# Fitting a minibinder to the strands of a Roseivivax marinus protein

A binding site built mostly from β-strands poses a mixed chemical problem. Its exposed backbone needs well-aligned hydrogen-bond partners, while hydrophobic and charged side chains lie close together and must be accommodated at once. The Tat pathway signal sequence domain protein of Roseivivax marinus presented such a site to a 67-residue minibinder. All structures and outcomes here came from computational prediction, and none was measured.

Target sequence: MCLKSFRFTLFAVLLGALHPLHAAAQDADAPGDGGAFEVELNAAEQLENGSCRLTYVITNGSDVALDQTTYEIVFFDTEGIVSQFLTMDFGGLSPGRTQIRRFVFPETPCGSISRILVNDVVACTRAGGGASDLCLDGLVTRSRTPIQFGL

Starting binder: MDFYFEVAFNLNGKKTVYVRYADESIPTAFSSLKQVEKFEKFLKENKKDLSFEEVIEKAKEIKKEEK

This is the structural model for those sequences.
């Protein structure tokens, strides 16, 4: 009977079937829209004076030179209650550059912070002047710490 | 150590005094204008004679004085 023939035909038909690797998925292979302005909470260090030192790694993955990147940041305590509103300035950043920024928060033990929210953009300016939408529309956040960080 | 500072407003009317050293910043949110004025006076009167730790300890002291 035709058992051998249909098996070979089935294998040939499967070469292109169920193999989405050749299909150009529109944005499936571009996680996080490629993040034009990336802000990573890289470390949280408890200081002996009762302060928390936060280390941020900031990458400008765009072609826009930024002169000022300033956010309103909100801290939540371990019960999920808003504990602080702060202005944080990550400064200027040239296209393709990565910079380290460190911030020390007095009277704020690292263990008292459950989440850090990017609540609003205070200023986002291009080199040479003028506002940019990059600081929010292009913002990608991540944390390598137990503290949640993001929008 | 050499530093400078600036005051920035947040959306809730609280003020952040932002003390910058060469490689680190000390953002301090205060709940009243009186606390900000007291901290600014301290910074201005002691500019160039303050260590990072002295700024931290003064900020902590002022934050405890008012609600």
């Amino acid at each position: 009977m035709c058992l051998k023939s249909f098996r070979f035909t089935l294998f040939a038909v499967l070469l292109g079937a169920l193999h989405p690797l050749h299909a150009a998925a529109q944005d499936a292979d571009a996680p996080g829209d490629g993040g034009a302005f990336e802000v990573e909470l890289n470390a949280a260090e408890q200081l002996e004076n009762g302060s928390c030192r936060l280390t941020y790694v900031i990458t400008n993955g765009s072609d826009v030179a930024l002169d000022q990147t300033t956010y309103e940041i909100v801290f939540f305590d371990t019960e999920g209650i808003v504990s602080q509103f702060l202005t944080m300035d990550f400064g200027g950043l040239s296209p393709g550059r990565t910079q380290i920024r460190r911030f020390v928060f007095p009277e704020t033990p690292c263990g008292s912070i459950s989440r850090i929210l990017v609540n609003d953009v205070v200023a986002c300016t291009r080199a040479g002047g003028g506002a940019s939408d990059l600081c929010l529309d292009g913002l990608v956040t991540r944390s390598r710490t137990p503290i949640q960080f993001g929008l | 150590m050499d530093f400078y500072f600036e005051v920035a407003f947040n959306l809730n009317g609280k003020k952040t005094v932002y003390v910058r050293y060469a490689d680190e910043s000390i953002p301090t949110a205060f709940s009243s204008l009186k606390q900000v004025e007291k901290f600014e006076k301290f910074l201005k009167e002691n500019k160039k004679d303050l260590s990072f730790e002295e700024v931290i300890e003064k900020a902590k002291e002022i934050k405890k004085e008012e609600k």

Initially, the binder's third strand paired with the backbone of target R102 and V104. Its first two strands lay by target E72, T87 and D89, and its second helix reached target N49, P106 and E107. Each candidate was made from, and compared with, the best design so far, called the parent.

## 1. E57Y/A59I

In the binder's second helix, E57 grazed target N49, and A59 rested on target P106. The candidate was predicted to bind much more weakly and was discarded. It had no reliable pose, so neither a contact nor a single substitution could be blamed.

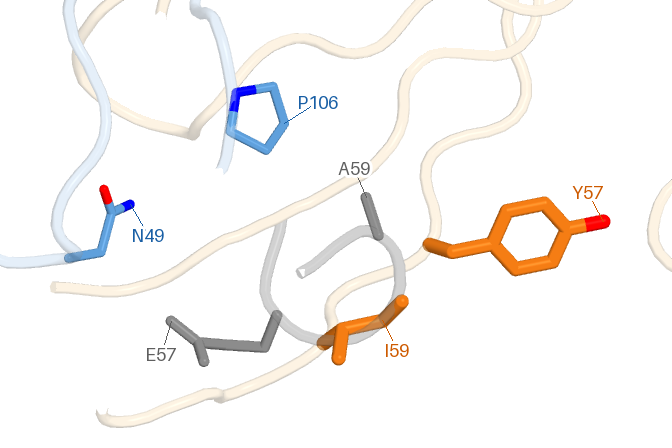
E57Y/A59I overlaid on the parent's pose, with old side chains gray, new ones orange, and target N49 and P106 blue. Throughout, dashed lines are the polar contacts of just the one model drawn; only those that persist from model to model count as bonds in the text.

## 2. E24R

Binder E24, in the third strand, formed a salt bridge with target R53 and lay against target R102. Arginine was expected to reduce affinity sharply, and the parent stood. The complex could not be modelled with confidence, but a positive charge beside two arginines probably caused repulsion.

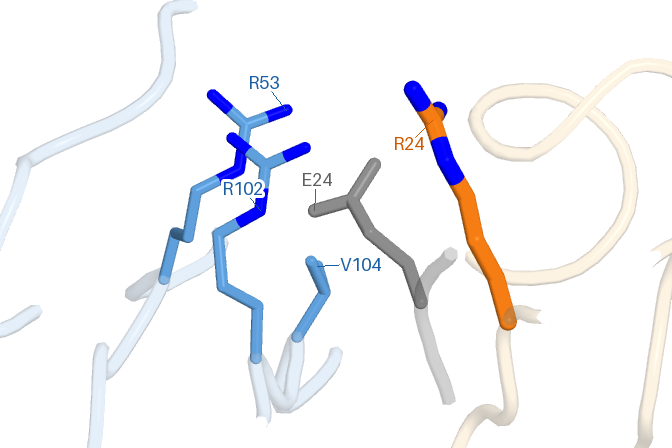
E24R overlaid on the parent's pose, near target R53, R102 and V104.

## 3. K60I

From the binder's second helix, K60 hydrogen-bonded to the backbone of target N49 and touched target P106 and E107. The substitution was predicted to strengthen binding and was carried forward.

Isoleucine packed against all three residues without the hydrogen bond. Binder K64 also reached target E107, although binder N10 and L11 lost some packing. A compact, branched hydrocarbon may have fitted these loops better than a flexible lysine.

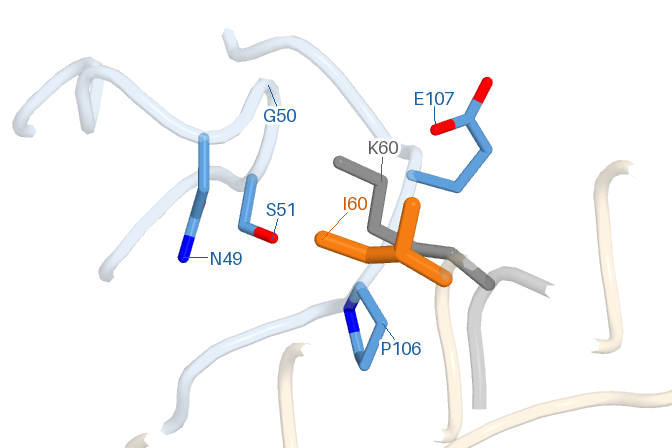
K60I beside target N49, P106 and E107.

## 4. L11S

In the new parent, loop residue L11 only brushed target E72. With serine there, the candidate was predicted to bind much more tightly, and it became the parent.

S11 hydrogen-bonded to target E72 through both backbone and side chain, and binder N10 gained a hydrogen bond to target T87. The hydroxyl likely gave the carboxylate a partner that leucine's side chain could not supply.

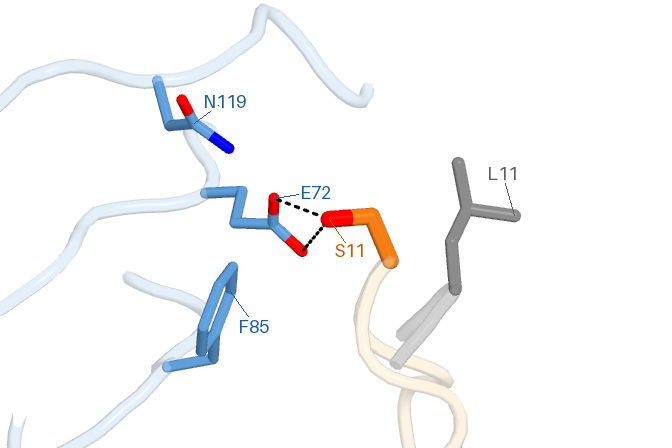
L11S with target E72, F85 and N119.

## 5. S25Q/A29L

In the binder's third strand, S25 paired with the backbone of target R102 and V104 and touched target F103, while A29 met target L86. Together the substitutions were predicted to weaken binding greatly, and both were dropped.

Q25 kept the pairing and bonded to the backbone of target D89, but L29 made only glancing contact. Binder N10 and Y18 lost hydrogen bonds, and binder N12 left target F85. Either larger side chain could have disturbed the fit.

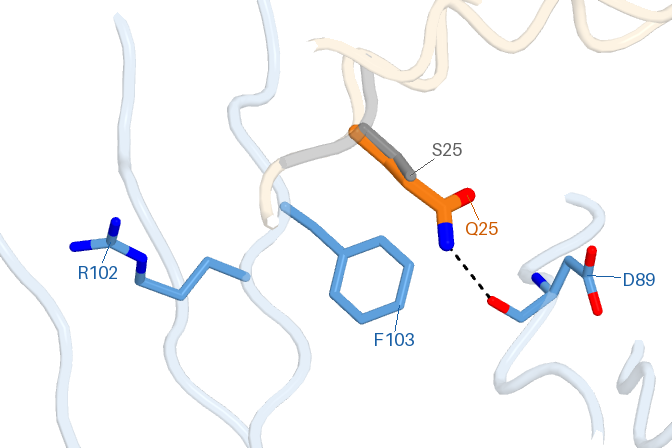
S25Q among target D89, R102 and F103.

## 6. N12S

Binder loop residue N12 lay against target F85. The serine candidate was predicted to bind more weakly, so asparagine stayed. Serine scarcely reached the ring, and binder N10 traded its hydrogen bond to target T87 for packing against target E72. The asparagine amide may have helped to seat the loop.

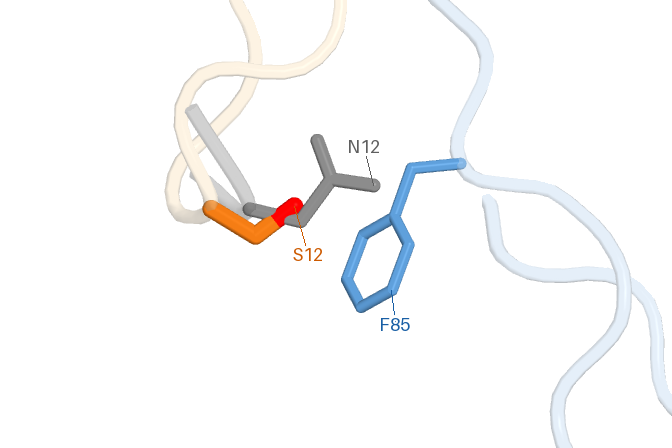
N12S next to target F85.

## 7. P27L

P27, in the binder's third strand, nestled against target F103 and F105. Leucine was expected to reduce affinity substantially and was rejected.

It kept both aromatic contacts and added packing with target M88 and a backbone hydrogen bond to target V104, while binder A29 lost target L86. These mostly added contacts did not explain the result, though proline's rigidity may have mattered.

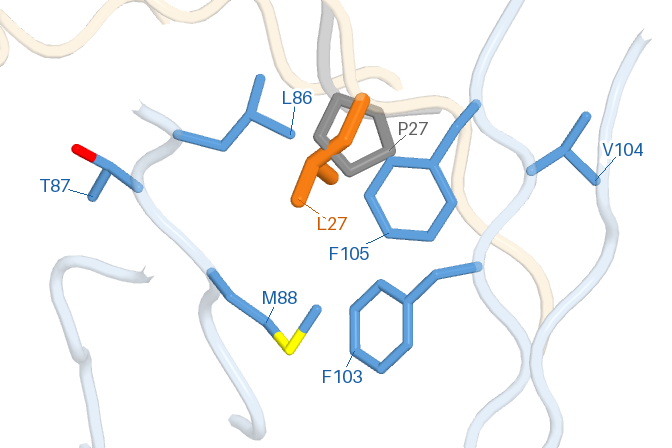
P27L with target M88, F103, V104 and F105.

## 8. E24Y

Tyrosine replaced binder E24, the salt-bridge partner of target R53. This was predicted to weaken binding, leaving the parent unchanged. The ring still lay against target R102, but the salt bridge was gone, suggesting that packing could not replace a well-placed carboxylate.

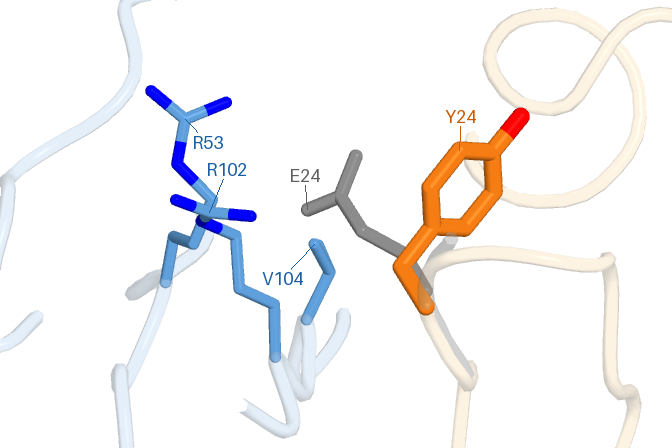
E24Y beside target R53, R102 and V104.

## 9. F52M

F52, in the binder's second helix, contacted target V104. Predicted affinity was about the same with methionine, and phenylalanine was retained. M52 made no persistent target contact, so the ring's contact probably contributed little.

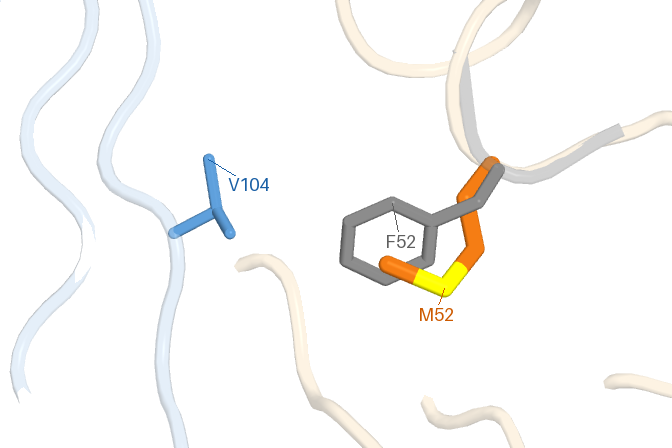
F52M near target V104.

## 10. Y4F/E6K

In the binder's first strand, Y4 skimmed target D89, and E6 had no stable contact. The pair was expected to enhance affinity, and both substitutions entered the parent.

Neither new residue touched the target steadily. Binder N10 gained a hydrogen bond to target E72 and binder D23 paired with the backbone of target R102, while binder Y18 and K63 lost some packing. E6 had been near target D89 in the starting design, so reversing its charge may have eased repulsion, but neither substitution was tested alone.

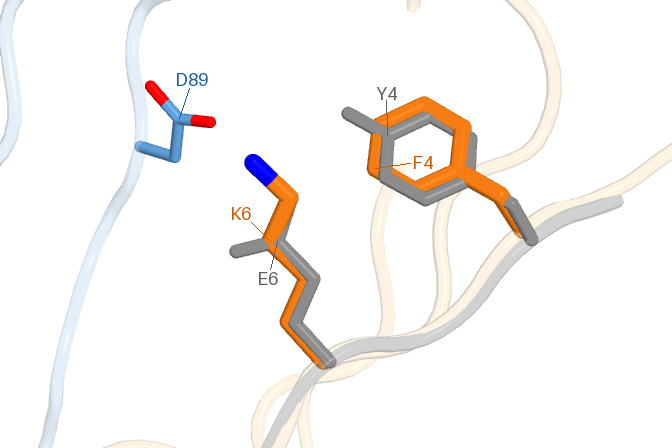
Y4F/E6K with target D89.

## 11. S25I

Binder S25, paired with target R102 and V104, was now changed alone. The candidate was predicted to bind more weakly and was set aside. Isoleucine preserved the pairing and the contact with target F103, but binder T28 lost touch with target P106. Extra bulk may have shifted the strand.

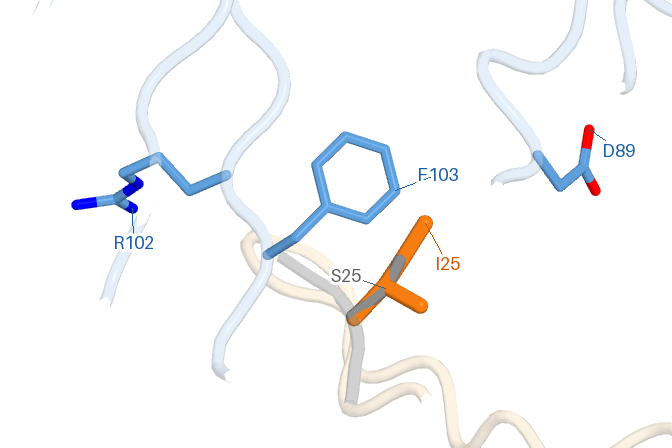
S25I among target D89, R102 and F103.

## 12. A8F/D23E

Binder A8, in the first strand, touched target T87, and binder loop residue D23 paired with target R102. Predicted binding was essentially unchanged, and the parent remained.

F8 additionally reached target T70 and V122. E23 kept the backbone hydrogen bond, an interaction that needs no particular side chain.

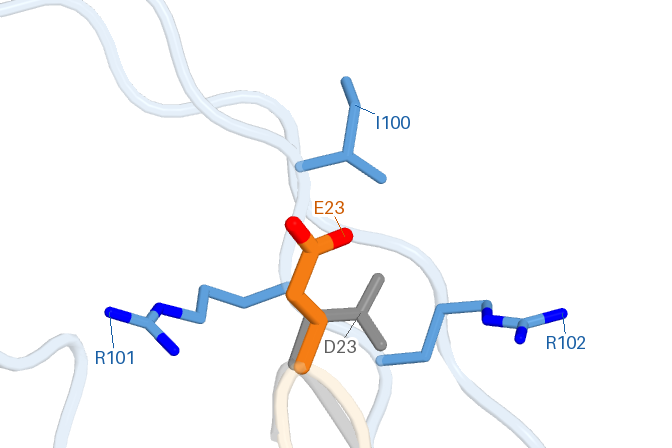
D23E alongside target I100, R101 and R102.

## 13. A8F

This candidate replaced only binder A8, the neighbor of target T87. It too was predicted to bind about as tightly as the parent and was not adopted. The ring again spanned target T70, T87 and V122, apparently without net benefit. The comparison suggested that D23E had also been roughly neutral.

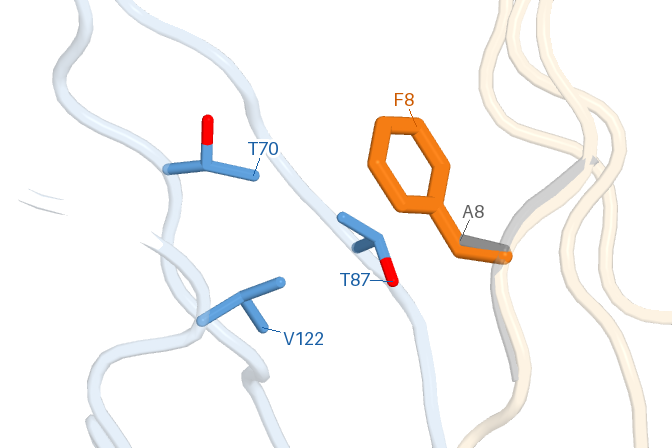
A8F with target T70, T87 and V122.

## 14. T28Y

T28, in the binder's third strand, leaned on target P106. Tyrosine was predicted to weaken binding severely, so threonine stayed.

Y28 kept that contact and hydrogen-bonded to target E107. However, binder A29 lost target L86, binder A59 lost target P106, and binder I56 moved from target V104 to P106. The large ring probably disrupted how strand and helix shared this surface.

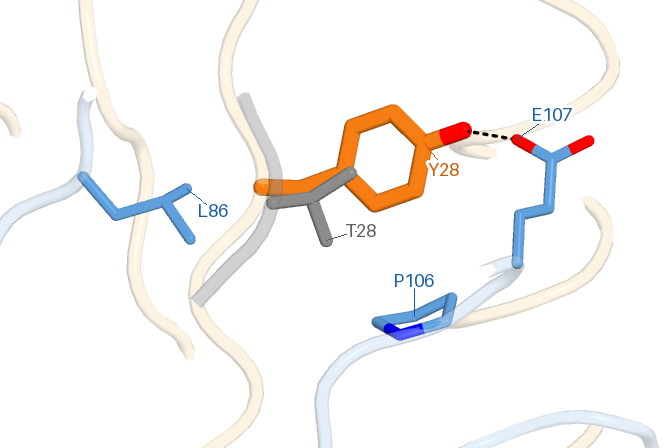
T28Y near target L86, P106 and E107.

## 15. N10R/F52G

Binder N10, in the first strand, hydrogen-bonded to target E72 and T87 and touched target F85 and L86. Binder F52 met target V104. The double substitution was expected to reduce affinity greatly and was abandoned.

Arginine kept the packing but lost both hydrogen bonds, and glycine made no lasting contact. The missing bonds, glycine's tendency to destabilize helices, or both could have been responsible.

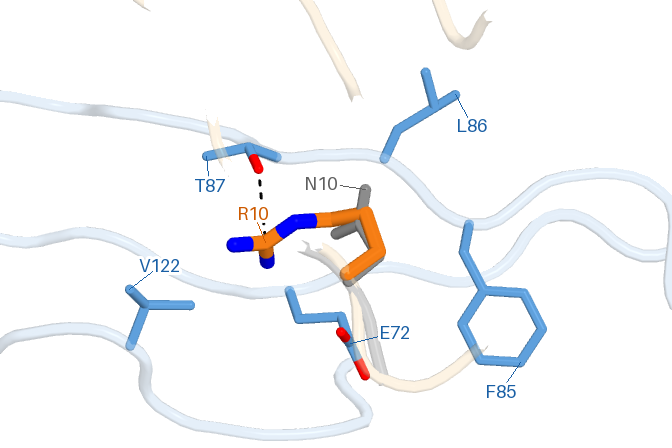
N10R among target E72, F85, L86 and T87.

## 16. E24D

Binder E24 by now formed salt bridges with both target R53 and R102. With aspartate, the candidate was predicted to bind far more weakly, and glutamate was kept.

Both salt bridges survived, but binder D23 lost its backbone pairing, and binder T28 and A29 lost their packing. Being one methylene shorter, aspartate may have pulled the strand out of position to reach the arginines.

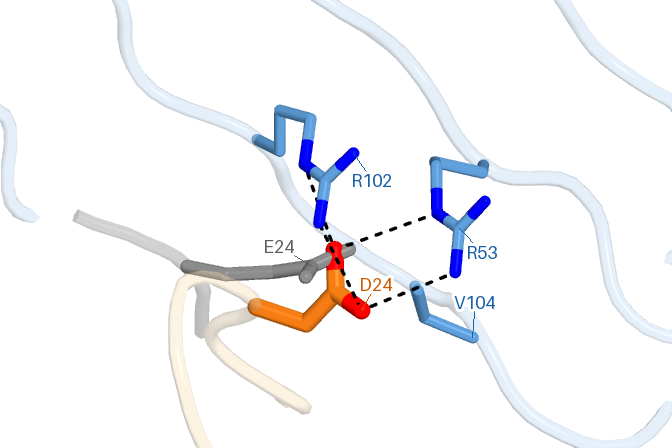
E24D beside target R53, R102 and V104.

## 17. N12T

Threonine replaced binder N12, which rested on target F85. The substitution was predicted to weaken binding markedly and was not kept.

T12 had no steady contact, and binder N10 lost its hydrogen bonds to target E72 and T87 and its packing with target L86. As with serine, changing this loop residue seemed to unsettle nearby polar contacts.

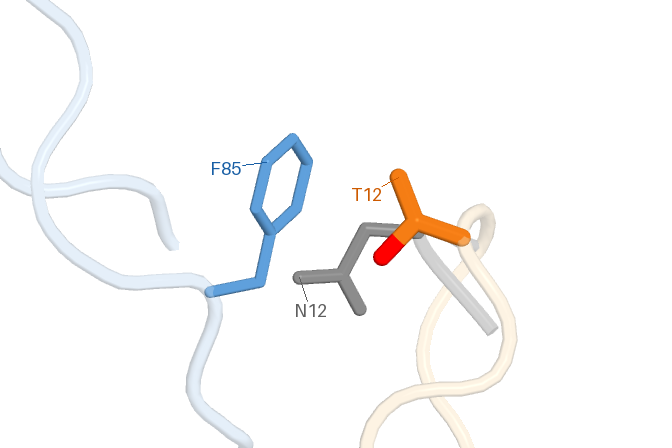
N12T next to target F85.

## The final design and what the target wants

The best design carried Y4F/E6K/L11S/K60I. It had a confidently modelled interface and was predicted to bind much more tightly than the starting binder.

Final binder: MDFFFKVAFNSNGKKTVYVRYADESIPTAFSSLKQVEKFEKFLKENKKDLSFEEVIEKAIEIKKEEK

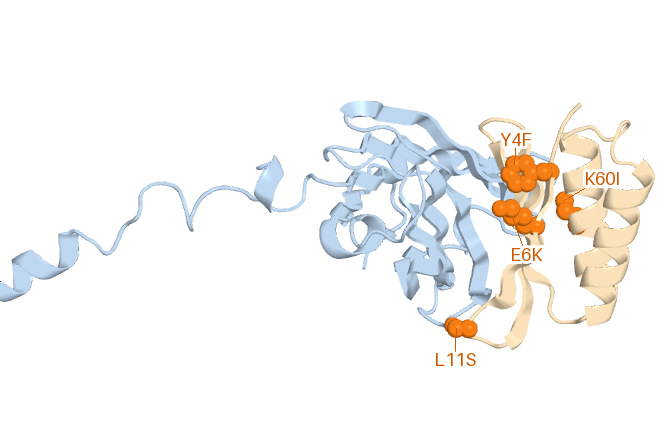
The final complex, with the target pale blue, the binder pale orange and the substituted side chains as orange spheres.

The predictions favored a polar binder segment of N10, S11 and N12 against target E72, F85 and T87. Along target R102 to P106, they favored a paired binder strand with compact side chains at 25, 27 and 28. Binder position 24 was best served by glutamate, whose charge and reach both appeared to suit target R53 and R102. In the helix, hydrophobic I60 was preferred over lysine against target N49, P106 and E107, and in the first strand F4 and K6 were favored as a pair.

Phenylalanine at binder position 8 and methionine at 52 were tolerated without predicted gain. The predictions argued against enlarging the compact residues of the third strand, replacing N12, or altering the charge or length of E24, even when the new side chain added contacts.